User: How does a small helical binder hold a site where acidic, amide-rich loops run between helices bearing arginines and a few hydrophobic side chains? The target is a DUF1320 family protein from Ignavibacteria, and the binder has 74 residues.

Target: MSYSTIETLKNKIDVRLLIQYVNDENDLEEDVDLEDLSDARTARINQACEEVADEINNYLRGRYKLPVTSSNSTLQTISDDRTIYRLKMRRFRDNISESEQKIFDNTTRQLQAIQRGEIVLDIEKVTSDQNSQGQIFTNKKSKGRFATLLDDYE

Starting binder: ETLKEKLEKQLKKIEKAERVFKKEFPGKDIDYLLEYFESGDGSLSNDPVAINLYFNVKQYNELLEEYIEELKQQ

Co-folded model of the target and the binder:
Amino acid sequence: MSYSTIETLKNKIDVRLLIQYVNDENDLEEDVDLEDLSDARTARINQACEEVADEINNYLRGRYKLPVTSSNSTLQTISDDRTIYRLKMRRFRDNISESEQKIFDNTTRQLQAIQRGEIVLDIEKVTSDQNSQGQIFTNKKSKGRFATLLDDYE
Amino acid sequence: ETLKEKLEKQLKKIEKAERVFKKEFPGKDIDYLLEYFESGDGSLSNDPVAINLYFNVKQYNELLEEYIEELKQQ
């Protein structure tokens, strides 16, 4: 599952420009259908979305239940920005502007803040049952000695 | 398909892409486009028509290098 779709990306960037980021064959802009899942350009976009989702999930792991099943606009915006940057870097590495780099860097700072708990997302969190790993103690050893003491008092 | 045939096809793609480019940017040519993209700044590097022409010219140059190498081996 990814946090971006071709539709969310089209809301952030001119679709003709998005096509050029993935137009490795240098086809003329005559007939492009990004809904065609067999099209290599569509496949490149979808692959980038999945790779970015994997990166985002690594920052969420441990605080939030994965996979994330509810929509969250913060995650979608971060994913859209990182996906567009990733796609541009594939073909236009020398043409990344200062502003584009700053947008990407800001998403990394946001993800780090989420990982540290400084930004809290309104999505399902890991439960207190999962927090019990900090309470995993040698109850078997203690219980054995404690149980023996209790038997003596009976 | 031979490298010569690929070069011929690529020139036709460039001709089509350049006609669209010149319609949007009258008075500008491929030399202007190449110089502009090497600078890394400006509106042309974010214009899909300019980008399409630029990369088709790059592809032609790559094919041409391959063809020259083929001729050297004859």
């Amino acid at each position: 599952m990814s946090y971006s779709t071709i539709e969310t990306l089209k809301n952030k960037i001119d679709v003709r420009l998005l096509i050029q980021y993935v137009n490795d064959e240098n086809d003329l802009e005559e007939d492009v259908d990004l809904e065609d899942l067999s099209d290599a350009r569509t496949a490149r976009i979808n692959q980038a979305c999945e790779e970015v989702a994997d990166e985002i999930n690594n920052y969420l792991r441990g605080r939030y239940k994965l996979p994330v099943t509810s929509s969250n606009s913060t995650l979608q915006t971060i994913s859209d920005d990182r996906t567009i940057y990733r796609l541009k870097m594939r073909r236009f590495r020398d043409n990344i502007s200062e502003s584009e780099q700053k947008i990407f860097d800001n998403t990394t700072r946001q993800l780090q803040a989420i990982q540290r708990g400084e930004i809290v997302l309104d999505i399902e969190k890991v439960t207190s049952d999962q927090n019990s790993q900090g309470q995993i103690f040698t109850n078997k050893k203690s219980k054995g000695r404690f149980a023996t003491l209790l038997d003596d008092y009976e | 398909e031979t490298l010569k045939e690929k070069l011929e096809k690529q020139l036709k793609k460039i001709e089509k892409a350049e006609r669209v480019f010149k319609k949007e940017f009258p008075g500008k040519d491929i030399d202007y486009l190449l110089e502009y993209f090497e600078s890394g700044d400006g509106s042309l590097s974010n214009d899909p028509v300019a980008i399409n022409l630029y990369f088709n010219v790059k592809q032609y140059n790559e094919l041409l290098e391959e063809y020259i190498e083929e001729l050297k081996q004859q």

Expert: It has to satisfy polar groups that give up water on binding, while covering the scattered nonpolar surface. All structures and outcomes here are computed, and none has been measured.

Initially, the binder's fourth helix makes most contacts. Its P48 rests against target R16, I51 against target Q20 and F92, and F55 against target R91 and F92. Binder N52, F55, N56 and Q59 hydrogen bond to the target loop at N26 and D27, which K13 and K16 approach from the first helix.

User: Taking the starting binder as the running best, is F37L/F55L a gain or a loss for binding?

Expert: Seemingly a large loss, as predicted. Binder F37 only grazes target N95, while F55 lies against target R91 and F92 and bonds to N26 through its backbone. With both leucines, no reliable binding arrangement emerges. Losing the flat aromatic faces may matter, but neither substitution can be blamed alone.

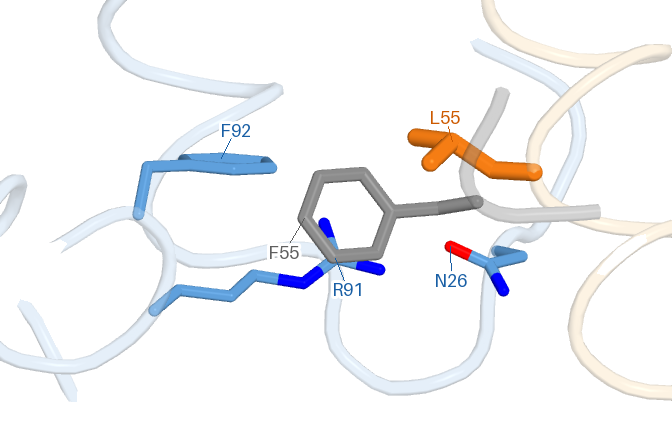
F55L beside target N26, R91 and F92, with the old side chain gray, the new one orange and target residues blue. Throughout, dashed lines are the polar contacts of just the one model drawn; a bond that most other predictions lack is treated as absent in the text.

User: What's the binding outcome of N52S/F55N?

Expert: A predicted reduction. The serine loses N52's hydrogen bond to the target D27 backbone and merely brushes Q20. N55 keeps the backbone bond to target N26 but leaves R91 and F92. Both smaller side chains probably fall short, despite a new salt bridge from binder K16 to target E30.

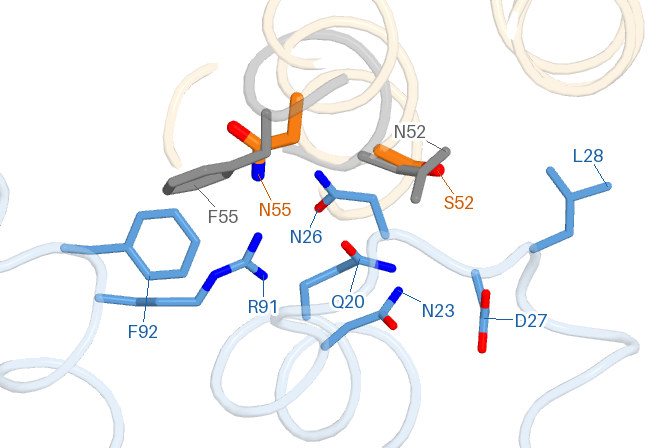
N52S/F55N among target Q20, N26, D27, R91 and F92.

User: What does L34I do to binding?

Expert: Nothing notable; predicted binding holds steady. Neither side chain has lasting contact with the target, and they are similarly sized and hydrophobic. The running best keeps leucine.

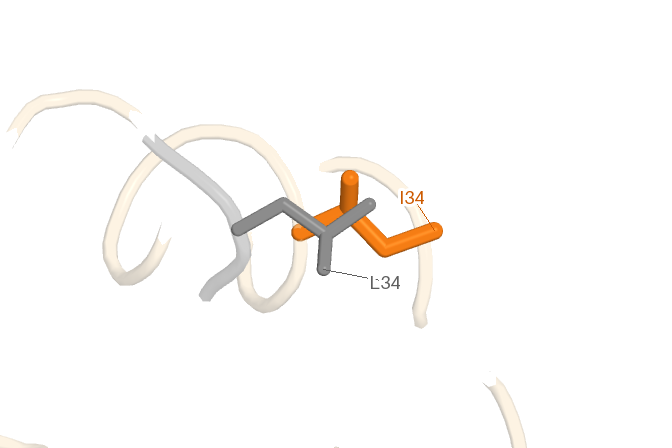
L34I, with no target residue near enough to draw.

User: Does F55P improve complementarity with the target?

Expert: No, modelled binding worsens. Proline still touches target R91 and F92, but the backbone bond to N26 goes, as do the loop hydrogen bonds from binder N52 and N56. Proline probably distorts this stretch of helix, and new contacts with target K88 and N95 do not compensate.

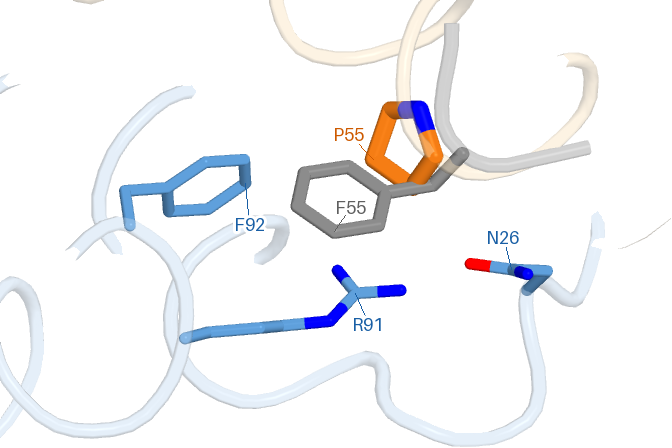
F55P beside target N26, R91 and F92.

User: Could Q10R cost the binder some of its grip?

Expert: No, the predicted grip tightens. Glutamine makes no lasting contact, whereas arginine hydrogen bonds to the backbone of target E25 and N26, although binder K13 loses its bond to N26. Arginine's reach and multiple donors plausibly suit the backbone oxygens of this acidic loop. This variant becomes the running best.

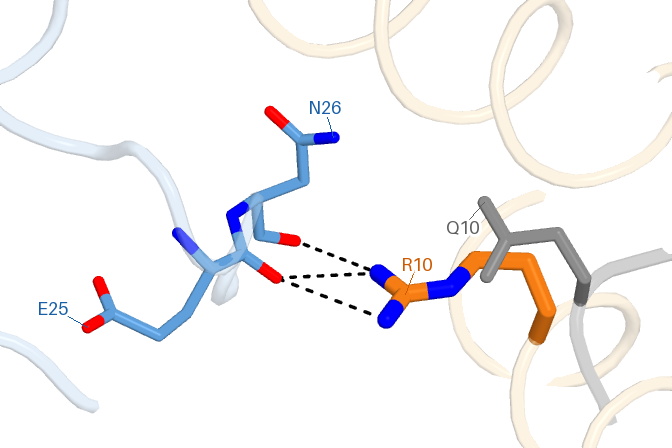
Q10R beside target E25 and N26.

User: How would K16I/A17V change engagement with the target?

Expert: It is predicted to strengthen engagement. Position 16 rests against target L28 before and after, and position 17 still only skims it. Larger hydrophobic surfaces may suit that leucine better, though the contacts don't reveal which substitution helps. Both join Q10R in the running best.

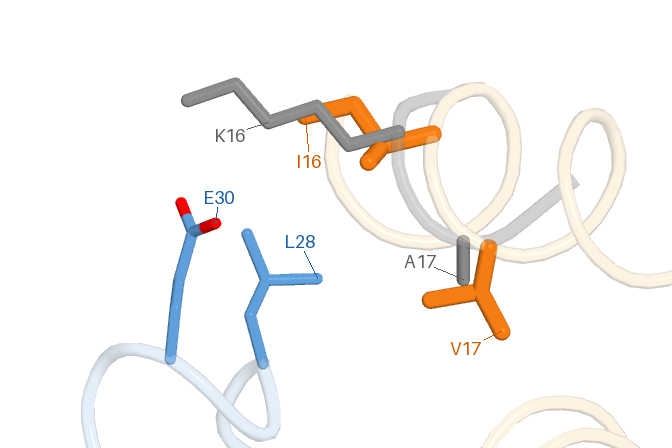
K16I/A17V near target L28 and E30.

User: Is Q59H a gain or a loss?

Expert: Seemingly a large loss in modelled binding. Histidine touches target N26 without glutamine's hydrogen bond, and the binder shifts. Its K13 trades a salt bridge with target D27 for ones with E29 and E30, I16 leaves target L28, and N52 loses its backbone partner. The rigid ring may be unable to place a bonding atom where the flexible amide does.

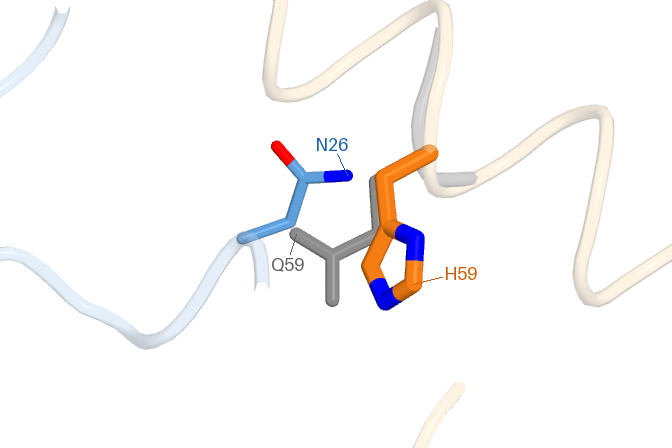
Q59H beside target N26, with the old binder laid onto the new pose.

User: What's the outcome of V49D?

Expert: A large predicted reduction. Valine only grazes target R16. Aspartate forms a salt bridge with it, but also sits near the negative target E29. Repulsion and the cost of stripping water from a carboxylate may outweigh the new pair.

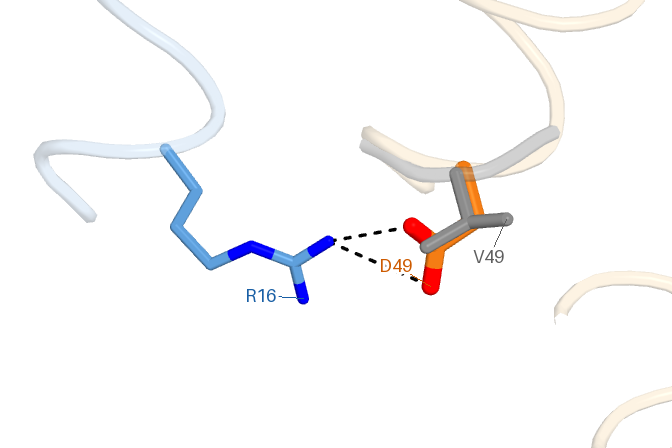
V49D beside target R16.

User: What does R10Q/F55D do to binding?

Expert: It greatly weakens predicted binding, leaving no dependable placement. The variant removes the arginine that bonds to target E25 and N26, and replaces the ring against target R91 and F92 with a small acid. Reversing Q10R probably contributes, and a carboxylate near the acidic loop may add to the damage.

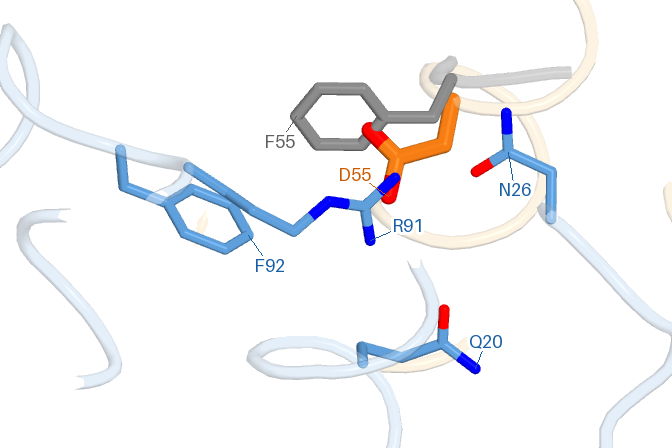
F55D near target Q20, N26, R91 and F92, with the variant laid onto the earlier pose.

User: Does R10K/I16V improve complementarity?

Expert: No, computed binding worsens. Lysine hardly reaches target E25 and N26, so positive charge alone does not seem to reproduce arginine's hydrogen bonds. Valine still meets target L28, but binder K13 no longer does. Either substitution could be responsible.

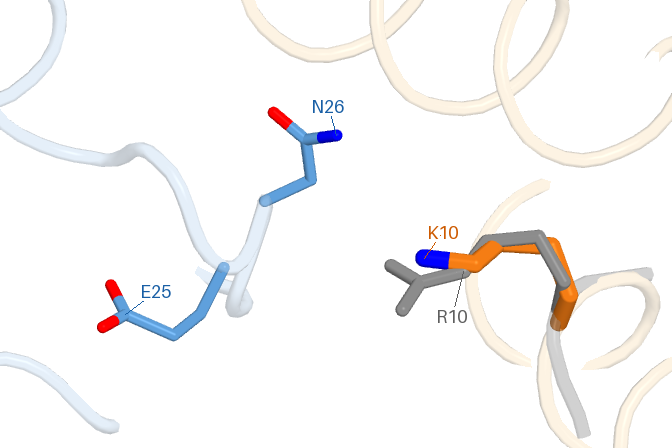
R10K beside target E25 and N26.

User: Could F37H cost the binder some grip?

Expert: Yes, the modelled grip loosens sharply. Where phenylalanine only brushes target N95, histidine bonds to it through its backbone. However, the binder moves, losing the R10 bond to target N26 and the K13 salt bridge with target D27. The hydrophobic ring may help position the binder more than its slight contact suggests.

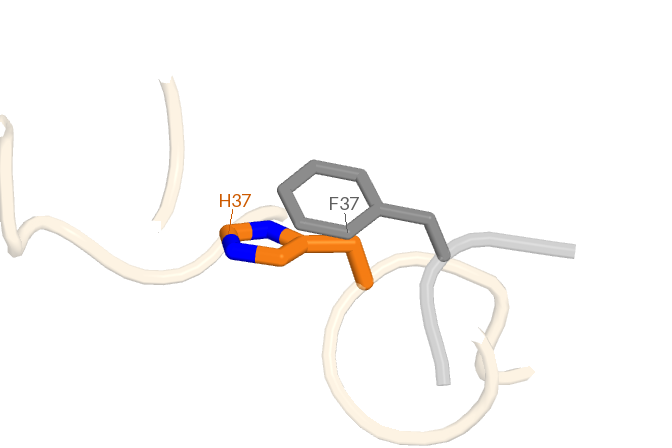
F37H, with no target residue near enough to draw.

User: How would P48T change engagement?

Expert: It is predicted to weaken engagement greatly. Threonine keeps proline's contact with target R16, adds L17 and Q20, and hydrogen bonds to E29, while binder K13 leaves target L28. The contacts explain this poorly. Proline's rigidity may set the start of the fourth helix.

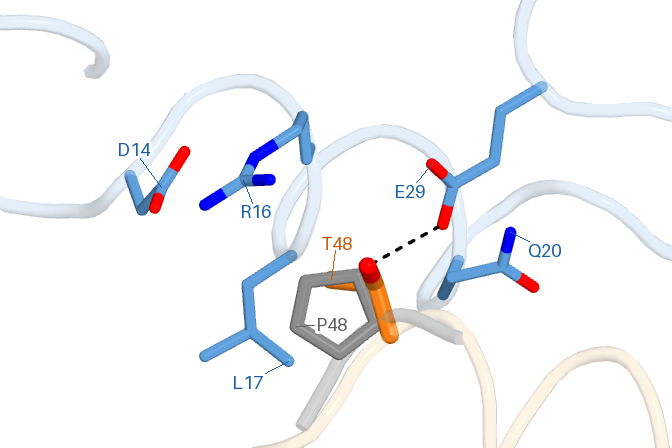
P48T among target R16, L17, Q20 and E29.

User: Is N52R a gain or a loss?

Expert: Seemingly a large loss, with no credible complex predicted. Asparagine fits against target Q20 and bonds to the D27 backbone. Arginine is probably too long for that space, even with acidic residues nearby.

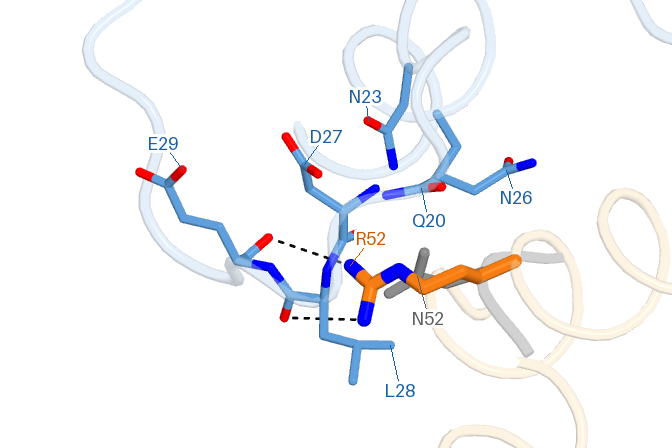
N52R among target Q20, D27, L28 and E29.

User: What's the outcome of I16N/N52D?

Expert: A large reduction in expected binding. N16 gives up the contact with target L28. D52 loses the bond to the target D27 backbone and lies against the like-charged E29, while binder F55 and N56 lose their bonds to target N26. Aspartate lacks asparagine's side-chain donor, a plausible cause, though the lost hydrophobic contact could also matter.

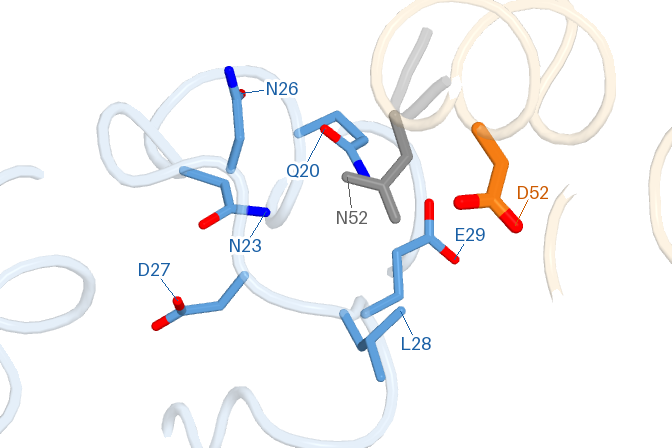
N52D among target Q20, N26, D27 and E29.

User: What does G42P do to binding?

Expert: It strengthens predicted binding. Neither residue holds the target directly, but binder S45 and the F37 backbone now hydrogen bond to target N95, even as binder E38 approaches the like-charged target D94. Proline may stiffen this segment in a useful shape. It is carried into the running best.

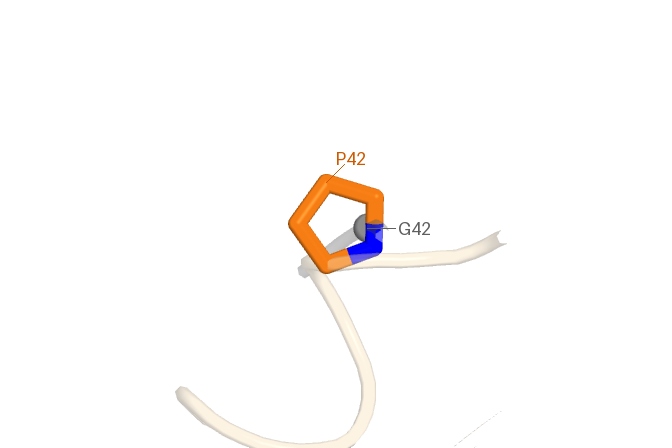
G42P, with no target residue near enough to draw.

User: Does Q59N improve complementarity?

Expert: No, predicted binding is much worse. The amide is one carbon shorter and scarcely reaches target N26, losing its hydrogen bond. Binder F55 also loses its bond to N26, and S45 its bond to target N95. Together with Q59H, this suggests that both reach and bonding geometry matter.

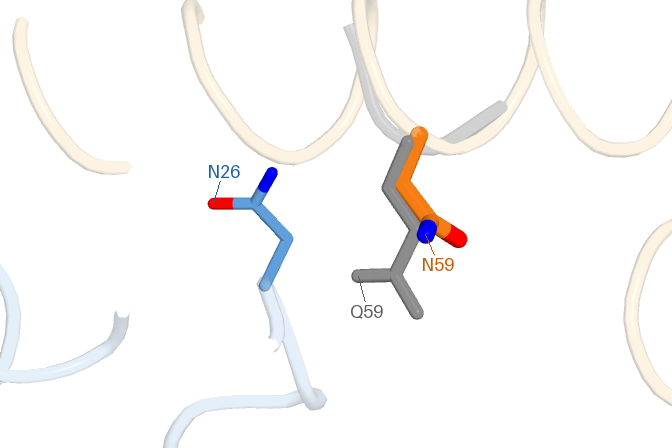
Q59N beside target N26, with the old binder laid onto the new pose.

User: Could F37Y cost the binder some grip?

Expert: Yes, the computed grip loosens greatly. In the running best, F37 lies against target F92 and bonds to N95 through its backbone. Tyrosine keeps neither contact, and binder S45 also lets go of N95. As with histidine, a polar group on the ring seems poorly accommodated.

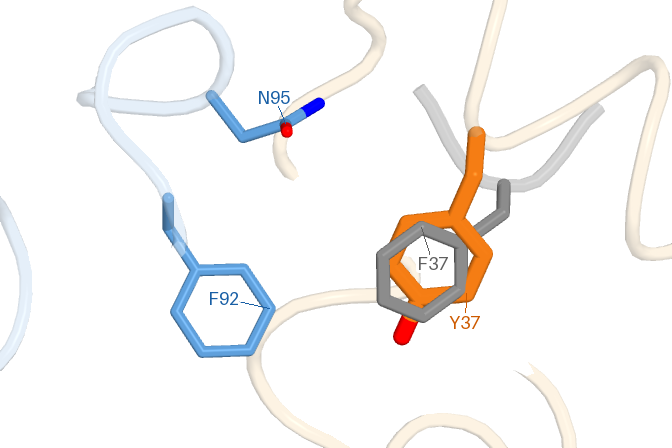
F37Y near target F92 and N95.

User: How would P48I change engagement?

Expert: It weakens modelled engagement greatly. Isoleucine touches target L17 and Q20 as well as R16, but binder F37 leaves target F92 and S45 loses its bond to N95. Since polar and nonpolar replacements both fare badly, proline's compact shape or backbone constraint is probably what counts.

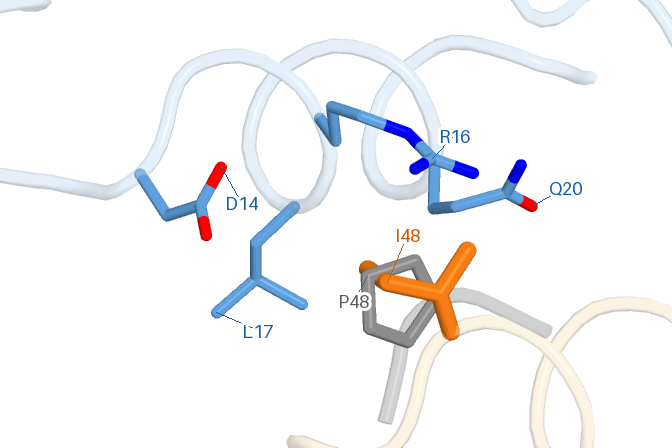
P48I among target D14, R16, L17 and Q20.

User: Which design comes out best overall?

Expert: The Q10R/K16I/A17V/G42P variant, which is predicted to bind far better than the start and has a confidently modelled interface.

Final binder: ETLKEKLEKRLKKIEIVERVFKKEFPGKDIDYLLEYFESGDPSLSNDPVAINLYFNVKQYNELLEEYIEELKQQ

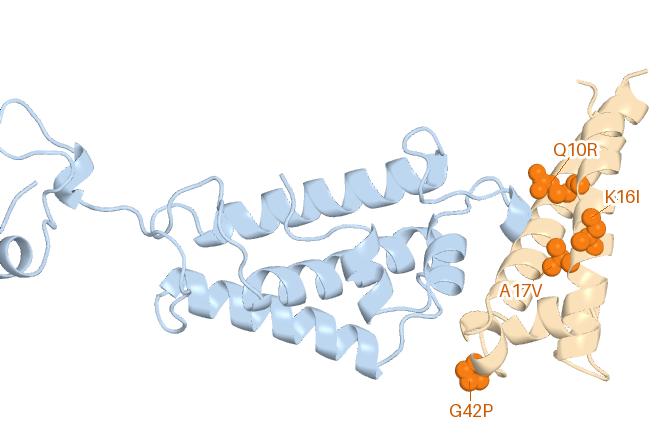
The final complex, with the target pale blue, the binder pale orange and side chains that differ from the start as orange spheres.

User: What does this target want from a binder?

Expert: The predictions favor precisely placed hydrogen bonds to the target's E25 to D27 loop, from arginine at binder position 10, asparagines at 52 and 56, and glutamine at 59, with K13 pairing with target D27. Around these, they favor I16 against target L28, introduced together with V17, and F37, I51 and F55 gathered around target F92. Proline is favored at binder 48, against target R16, and at 42, where it seems to help F37 and S45 reach target N95.

They disfavor acids near target E29, polar rings at binder 37, proline at 55, arginine at 52, and a shorter amide or histidine at 59. An added contact tends not to help when it disturbs those already holding the site.